Fitting a nanobody to peptide-methionine (R)-S-oxide reductase

A surface that mixes charged side chains, greasy side chains and exposed backbone asks a binder to replace water in several ways at once. Our site, on peptide-methionine (R)-S-oxide reductase from Actinomycetota, is such a surface, spanning a short helix, neighboring strands and a loop. The binder is a nanobody of 123 residues. Every structure and binding outcome here is computed, not measured.

Target sequence: MNTTTSGVYRCRACNADLFRSDAKFDSHCGWPSFYQPSDRDNVILREDRGLGTIRTEVLCGTCGSHLGHVFDDAPQTPTGDRYCINSVSLMLDGQD

Starting nanobody: QVQLVESGGGLAQAGGSLRLSCAASGRTDSIKVTAWFRQPPGKEREFVAAGIWSTGNTYYADSVKGRFTISRDNAKNTVYLQMNSLKPEDTAVYYCAASTRYRTLLERHMDYWGQGTQVTVSS

Folding the sequences together gives this model.
Amino acid sequence: MNTTTSGVYRCRACNADLFRSDAKFDSHCGWPSFYQPSDRDNVILREDRGLGTIRTEVLCGTCGSHLGHVFDDAPQTPTGDRYCINSVSLMLDGQD
Amino acid sequence: QVQLVESGGGLAQAGGSLRLSCAASGRTDSIKVTAWFRQPPGKEREFVAAGIWSTGNTYYADSVKGRFTISRDNAKNTVYLQMNSLKPEDTAVYYCAASTRYRTLLERHMDYWGQGTQVTVSS
Repeated sequence: MNTTTSGVYRCRACNADLFRSDAKFDSHCGWPSFYQPSDRDNVILREDRGLGTIRTEVLCGTCGSHLGHVFDDAPQTPTGDRYCINSVSLMLDGQD
Repeated sequence: QVQLVESGGGLAQAGGSLRLSCAASGRTDSIKVTAWFRQPPGKEREFVAAGIWSTGNTYYADSVKGRFTISRDNAKNTVYLQMNSLKPEDTAVYYCAASTRYRTLLERHMDYWGQGTQVTVSS
């Protein structure tokens, strides 16, 4: 019945499995937010010191494409994490 | 348990080369990432290079890209850092580190560290 909750979000550059729709939540930031990747090895984390702040950059674990950032500010989720991912970096399986 | 031992440090002249080795022992099949960090005199430790064991992909700090190459000899469980076109700014203690938990370049995610090897580059 619910087709949007079964989706797999893939890297637009290399088609790697990155996030599942059941880990997606509304963080009110205008970007897709997930509390975990499909597998922790599907992403690579890197320090980003841009703009005078330190953030944790999220890269595709297969091709290294920039995806977005992860924050530890979502205590309402099972992991407490917020993967704030640029929608242009993702492709949802079954999307036209 | 993983143990990491660096070797190959020493004195080089600017423009010269050195090759660092990081020999891994113990439960090396659990390693996901091996990385090199360095601590220049009076500065914080900084990322240099990393290799992802499962994919073979490599990552480099901008300051060393094109000059340094990370590689691995799987038969010896040894990771190398080939450092070419050395500059005085490359002077630092170089540390080998490994993560068994994450595919990560973050220093705070490294759960095993070597003791470090000194590299000194004179002008």

Numbering is sequential along each chain, not an antibody scheme. The nanobody's CDR1 loop meets the target's Asp41 through Lys32. In CDR2, Ile52 and Tyr59 rest on the target's Ile44, and Asn57 reaches its Thr62. CDR3 runs along target residues Arg40 to Glu47. All edits are in the nanobody, and each variant is built from and compared with the reference, the best design so far.

We begin with arginine 101 to tyrosine and arginine 103 to glutamate, in CDR3. Against the reference, this variant is predicted to lose on affinity. Arg101 only grazes the target's Arg40, but Arg103 lies against its Asp41 and hydrogen-bonds to the backbone of Asp41 and Gly61. The variant has no reliable pose. Placing a negative charge beside Asp41 is a plausible cause, though the edits are not separated.

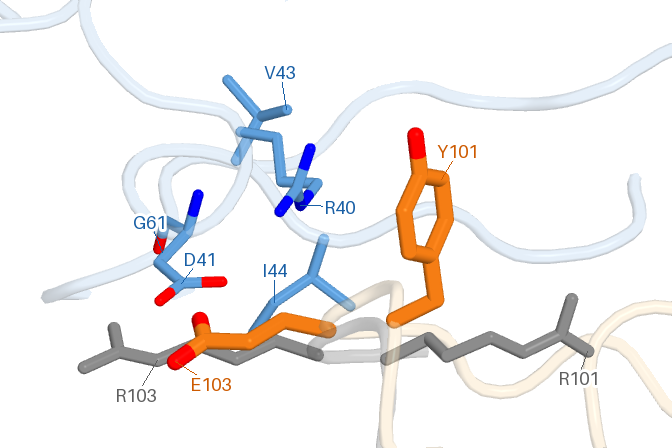
Arginine 101 to tyrosine and arginine 103 to glutamate near the target's Arg40, Asp41 and Gly61, with old side chains gray, new ones orange and target residues blue. Throughout, dashed lines are the polar contacts of just the one model drawn; the discussion ignores those that don't recur across predictions.

Next come arginine 103 to asparagine and leucine 105 to methionine. The target is predicted to associate more readily with this variant. Asn103 gives up the target's Gly61 but keeps the bond to the Asp41 backbone, adds packing on Ile44 and pairs its own backbone with Leu45. Met105 retains leucine's backbone bond to Leu45 and contact with Arg46, while losing Ile44. Fuller backbone pairing along the strand may explain the gain, which belongs to the edits jointly. This variant becomes the reference.

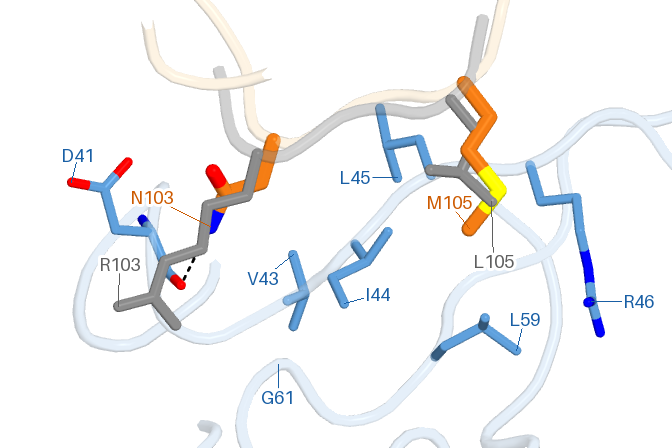
Arginine 103 to asparagine and leucine 105 to methionine beside the target's Asp41, Ile44, Leu45 and Arg46.

In CDR2, take isoleucine 52 to leucine with threonine 55 to glutamine. Here the prediction is worse binding. Leu52 still rests on the target's Ile44, and Gln55 bonds to its Asp41 backbone, whereas threonine merely brushed Gly61. The nanobody's Ser54 and Asn103 gain packing on Asp41, and Asn103 bonds to the Val43 backbone but leaves Ile44. That lost packing may matter, but the contacts give no clear explanation. The reference stays.

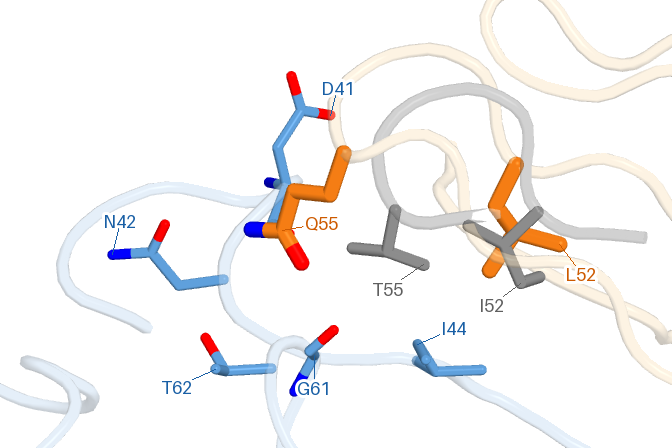
Isoleucine 52 to leucine and threonine 55 to glutamine near the target's Asp41, Ile44 and Gly61.

Now consider tyrosine 102 to histidine with threonine 104 to valine, in CDR3. Against the reference, this variant loses heavily on predicted affinity. Tyr102 lies against the target's Arg40, a favorable partner for an aromatic ring, while Thr104 hardly reaches Leu45. Histidine offers a smaller ring and valine removes a hydroxyl, but without a dependable pose we cannot say which matters.

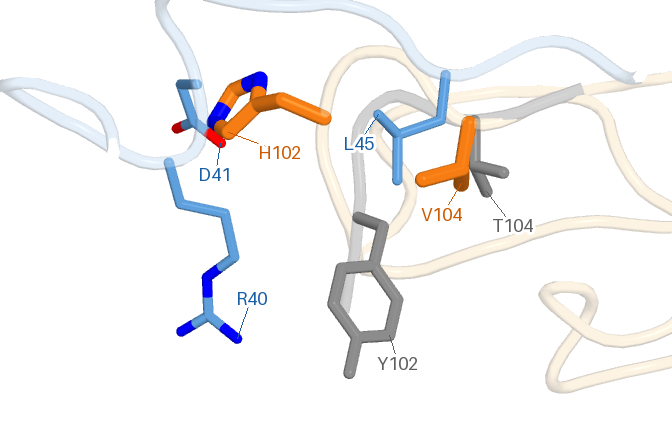
Tyrosine 102 to histidine and threonine 104 to valine, laid onto the reference pose near the target's Arg40 and Leu45.

Further along, we have methionine 105 to tyrosine and leucine 106 to histidine. This variant is expected to associate far less readily with the target. In the reference, Met105 touches the target's Arg46 and bonds to its Leu45 backbone, while Leu106 nestles against Leu45, Arg46, Glu47 and Thr56. No convincing pose emerges. Rigid, more polar rings may fit poorly where these aliphatic chains sit.

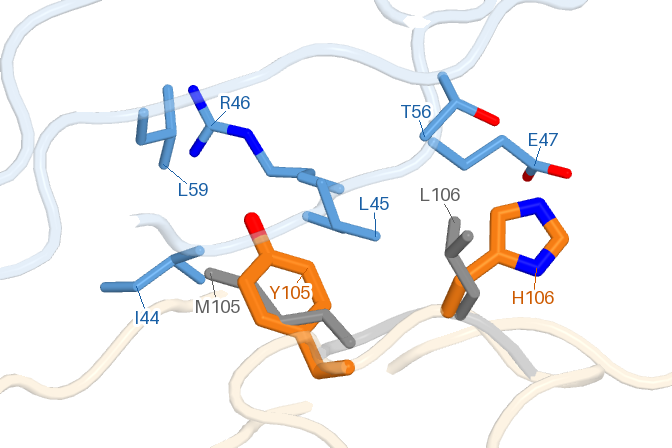
Methionine 105 to tyrosine and leucine 106 to histidine, laid onto the reference pose along the target's Ile44 to Glu47 and Thr56.

With tyrosine 102 to proline alone, the modelled binding is worse. Tyrosine's contact with the target's Arg40 disappears, and proline settles against Asp41 instead, as does the nanobody's Asn103. Meanwhile Lys32 loses its salt bridge to Asp41. The cost may therefore come from both the missing ring and the disturbed charge pair.

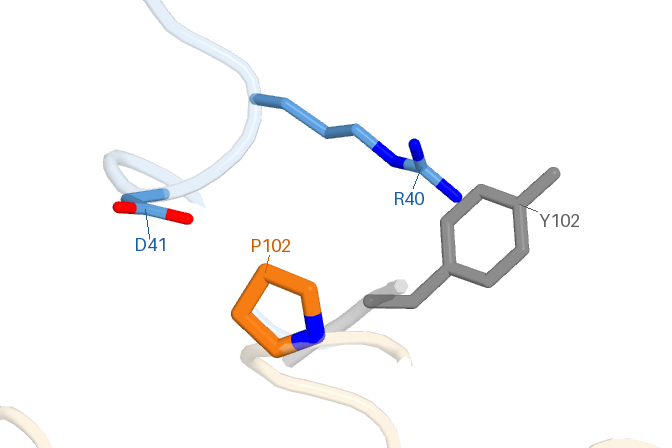
Tyrosine 102 to proline beside the target's Arg40 and Asp41.

Turn to lysine 32 to asparagine, in CDR1. Against the reference, this variant is predicted to lose on affinity. The salt bridge with the target's Asp41 becomes a neutral hydrogen bond, and Asn32 leans on Arg40, which the nanobody's Tyr102 no longer contacts. Its Ser54, Thr100 and Asn103 form new hydrogen bonds to Asp41, Arg40 and Val43, respectively. These apparently do not repay the lost charge pair and aromatic packing.

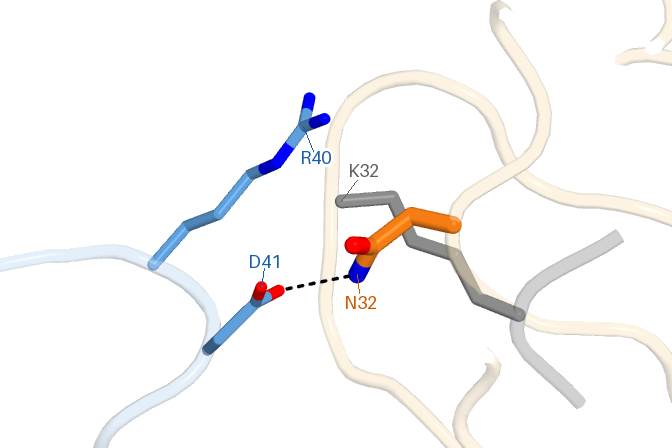
Lysine 32 to asparagine beside the target's Arg40 and Asp41.

The next edit is arginine 108 to lysine, in CDR3. The target is predicted to associate about as readily with this variant as with the reference. Arginine only skims the target's Thr56, and lysine makes no lasting contact. Keeping the charge at a peripheral position seems to change little, and the reference stays.

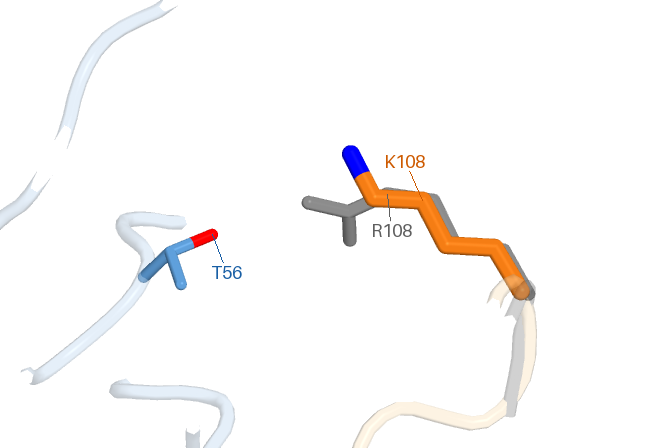
Arginine 108 to lysine near the target's Thr56.

Then comes isoleucine 52 to leucine with arginine 108 to phenylalanine. The prediction for this pair is weaker binding. Leu52 keeps the contact with the target's Ile44, and Phe108 loses even arginine's faint touch on Thr56. The nanobody's Asn57 gains a bond to the Gly61 backbone and Met105 gains Ile44, so the contacts do not explain the decline. Leu52 now appears in two losing variants, though never alone.

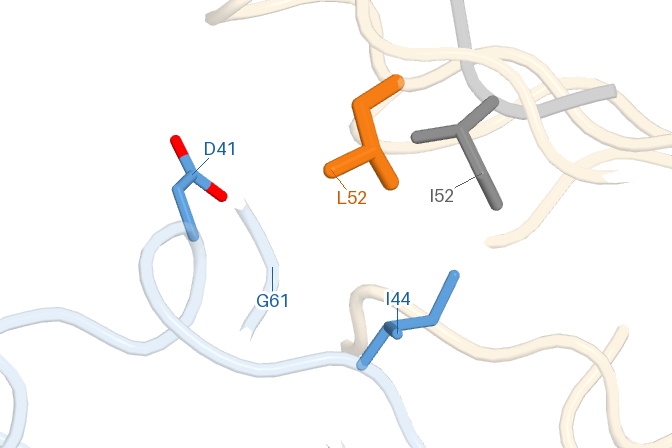
Isoleucine 52 to leucine near the target's Asp41, Ile44 and Gly61.

Now take asparagine 57 to aspartate, in CDR2, with arginine 101 to tyrosine. Against the reference, this variant is predicted to lose badly on affinity. Asn57 hydrogen-bonds to the backbone of the target's Thr62, and aspartate cannot donate such a bond as an amide can. That could explain the lack of a reliable pose. However, Tyr101 was also in the first variant, so it remains a suspect, despite Arg101's marginal contact with the target's Arg40.

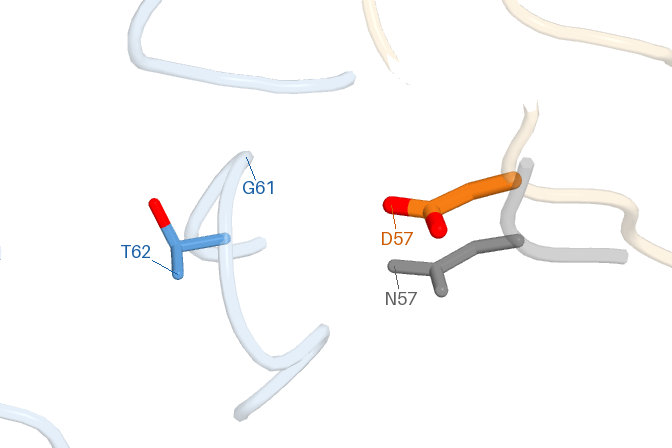
Asparagine 57 to aspartate beside the target's Gly61 and Thr62.

Back in CDR3, we have asparagine 103 to aspartate with leucine 106 to proline. This variant is expected to associate much less readily with the target. No trustworthy pose is found. Aspartate would bring negative charge to where Asn103 meets the target's Asp41 backbone. Proline would restrict the loop and remove leucine's reach across Leu45 to Glu47 and Thr56. Either could be enough.

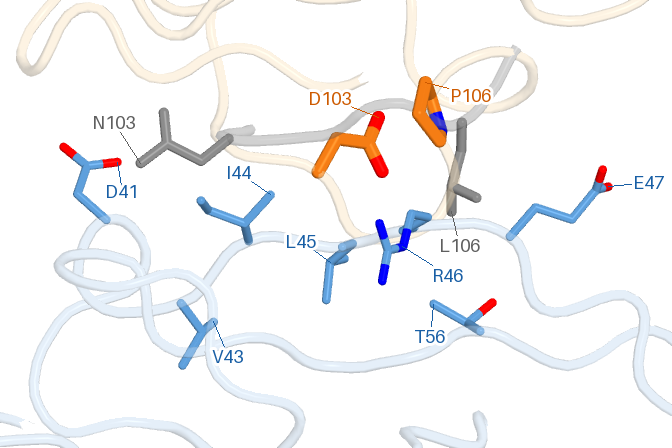
Asparagine 103 to aspartate and leucine 106 to proline, laid onto the reference pose near the target's Asp41, Ile44 to Glu47 and Thr56.

For threonine 104 to tyrosine alone, the prediction is far worse binding. Thr104 scarcely touches the target's Leu45, yet this edit leaves no credible pose. Its neighbors on either side pair with the Leu45 backbone, so a large ring may obstruct that close approach. A residue with little contact can still be hard to replace.

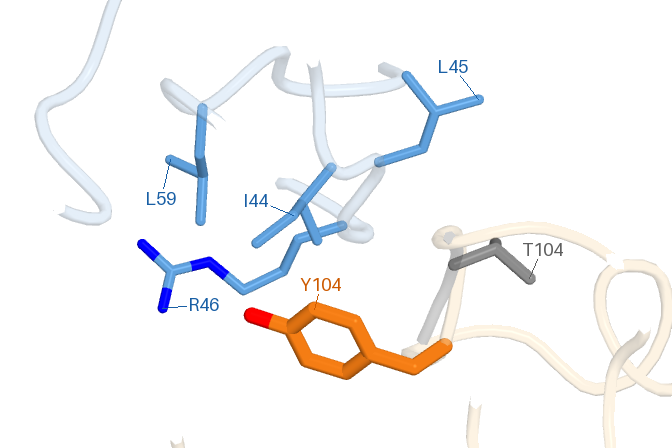
Threonine 104 to tyrosine, laid onto the reference pose near the target's Ile44, Leu45, Arg46 and Leu59.

Next is asparagine 103 to threonine. Against the reference, it loses on predicted affinity. Backbone pairing with the target's Leu45 survives, but the bond to the Asp41 backbone shifts to Arg40, and packing moves from Ile44 to Asp41. The short, branched side chain seems unable to cover Ile44 as asparagine does.

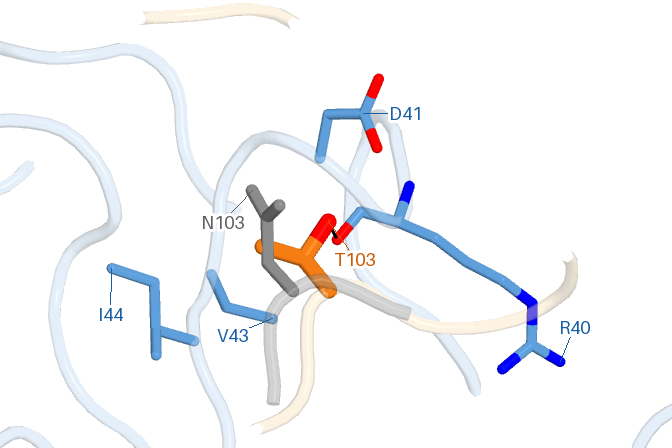
Asparagine 103 to threonine near the target's Arg40, Asp41 and Ile44.

At the same position, consider asparagine 103 to glutamate. The target is predicted to associate far less readily with this variant. Asparagine's contacts with the target's Asp41, Ile44 and Leu45 give way to no dependable pose. This isolates an acid at 103, and repulsion from Asp41 and nearby backbone carbonyls would fit all three variants that place one here.

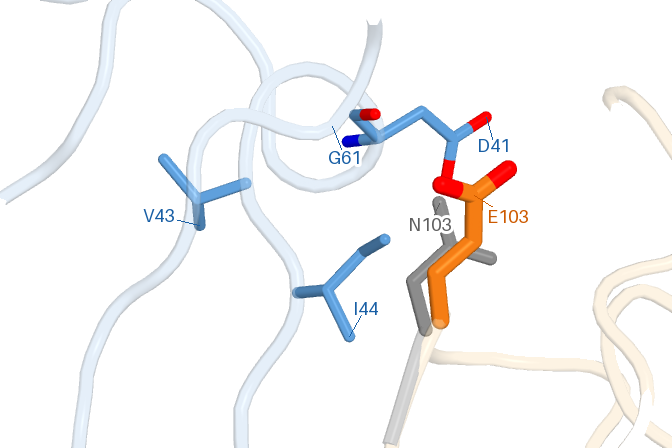
Asparagine 103 to glutamate near the target's Asp41, Val43, Ile44 and Gly61.

In CDR2, take isoleucine 52 to valine. Here the modelled binding is better. Valine, one carbon smaller, almost loses touch with the target's Ile44, but the nanobody's Met105 now packs there and Asn103 gains a bond to the Val43 backbone. Less bulk may let CDR3 settle more closely. Those contacts also arose separately in the losing leucine variants, so they cannot be the whole explanation. Val52 joins the reference.

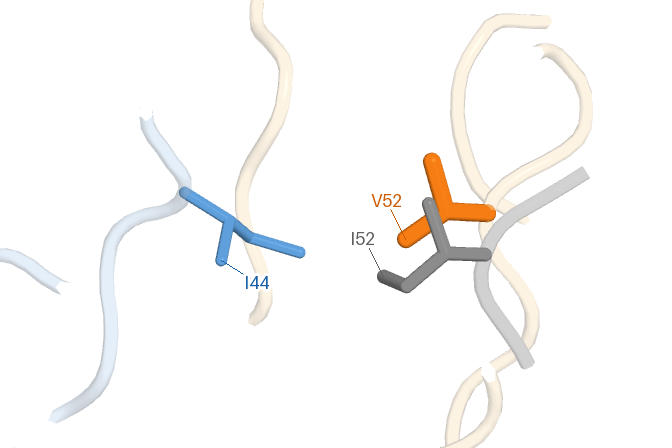
Isoleucine 52 to valine beside the target's Ile44.

Now consider asparagine 103 to methionine. Against the updated reference, this variant is predicted to win on affinity. Asparagine's bonds to the backbone of the target's Asp41 and Val43 vanish, while methionine lies across Asp41 and Ile44 and preserves the backbone pairing with Leu45. Neutral coverage of Ile44, which threonine lacked, seems to matter more here than side-chain hydrogen bonds. Met103 is kept.

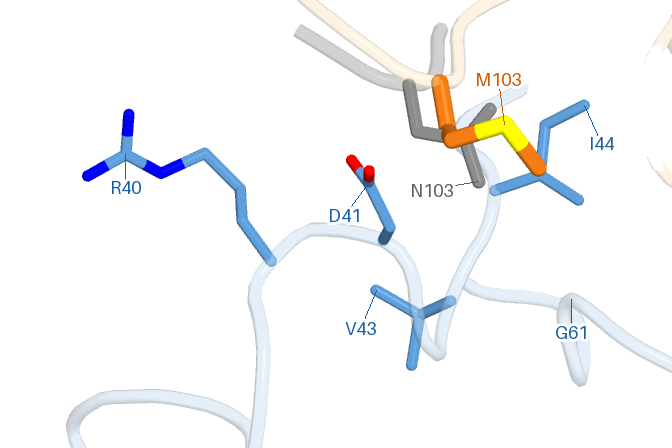
Asparagine 103 to methionine near the target's Asp41, Val43 and Ile44.

That variant is the best overall, carrying isoleucine 52 to valine, arginine 103 to methionine and leucine 105 to methionine. It is predicted to bind far better than the starting nanobody, with a confidently modelled interface.

Final nanobody: QVQLVESGGGLAQAGGSLRLSCAASGRTDSIKVTAWFRQPPGKEREFVAAGVWSTGNTYYADSVKGRFTISRDNAKNTVYLQMNSLKPEDTAVYYCAASTRYMTMLERHMDYWGQGTQVTVSS

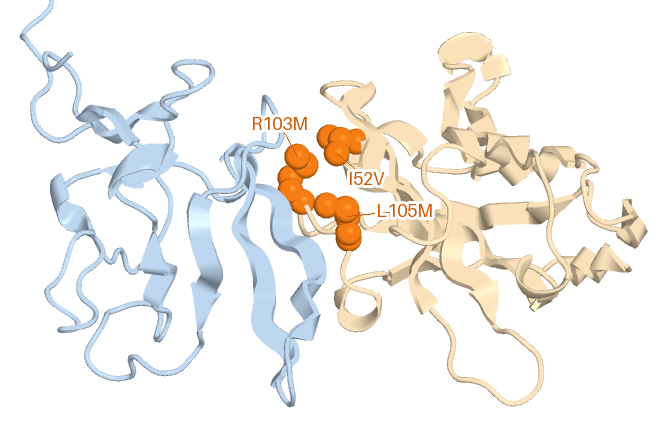
The final complex, with the target pale blue, the nanobody pale orange and side chains that differ from the start as orange spheres.

For this target, the predictions favor a CDR3 that pairs its backbone with the target's Leu45 at nanobody positions 103 and 105. They favor a long, neutral side chain at 103, covering the target's Ile44 together with Met105 and Tyr59, with the smaller valine nearby at 52. Met105 and Leu106 supply aliphatic packing along the strand, though neither was changed alone. Around that core, the predictions favor a positive Lys32 against the target's Asp41 and an aromatic Tyr102 against its Arg40, while Asn57 keeps its bond to the Thr62 backbone. Position 108 accepts arginine or lysine.

The clearest things to avoid are an acid at 103, a bulky ring at 104, and edits that break the Lys32 salt bridge. Leucine at 52, aspartate at 57, tyrosine at 101, rings at 105 and 106, and proline at 106 also look unfavorable, but only in combination with other edits. Extra hydrogen bonds do not by themselves improve predicted binding.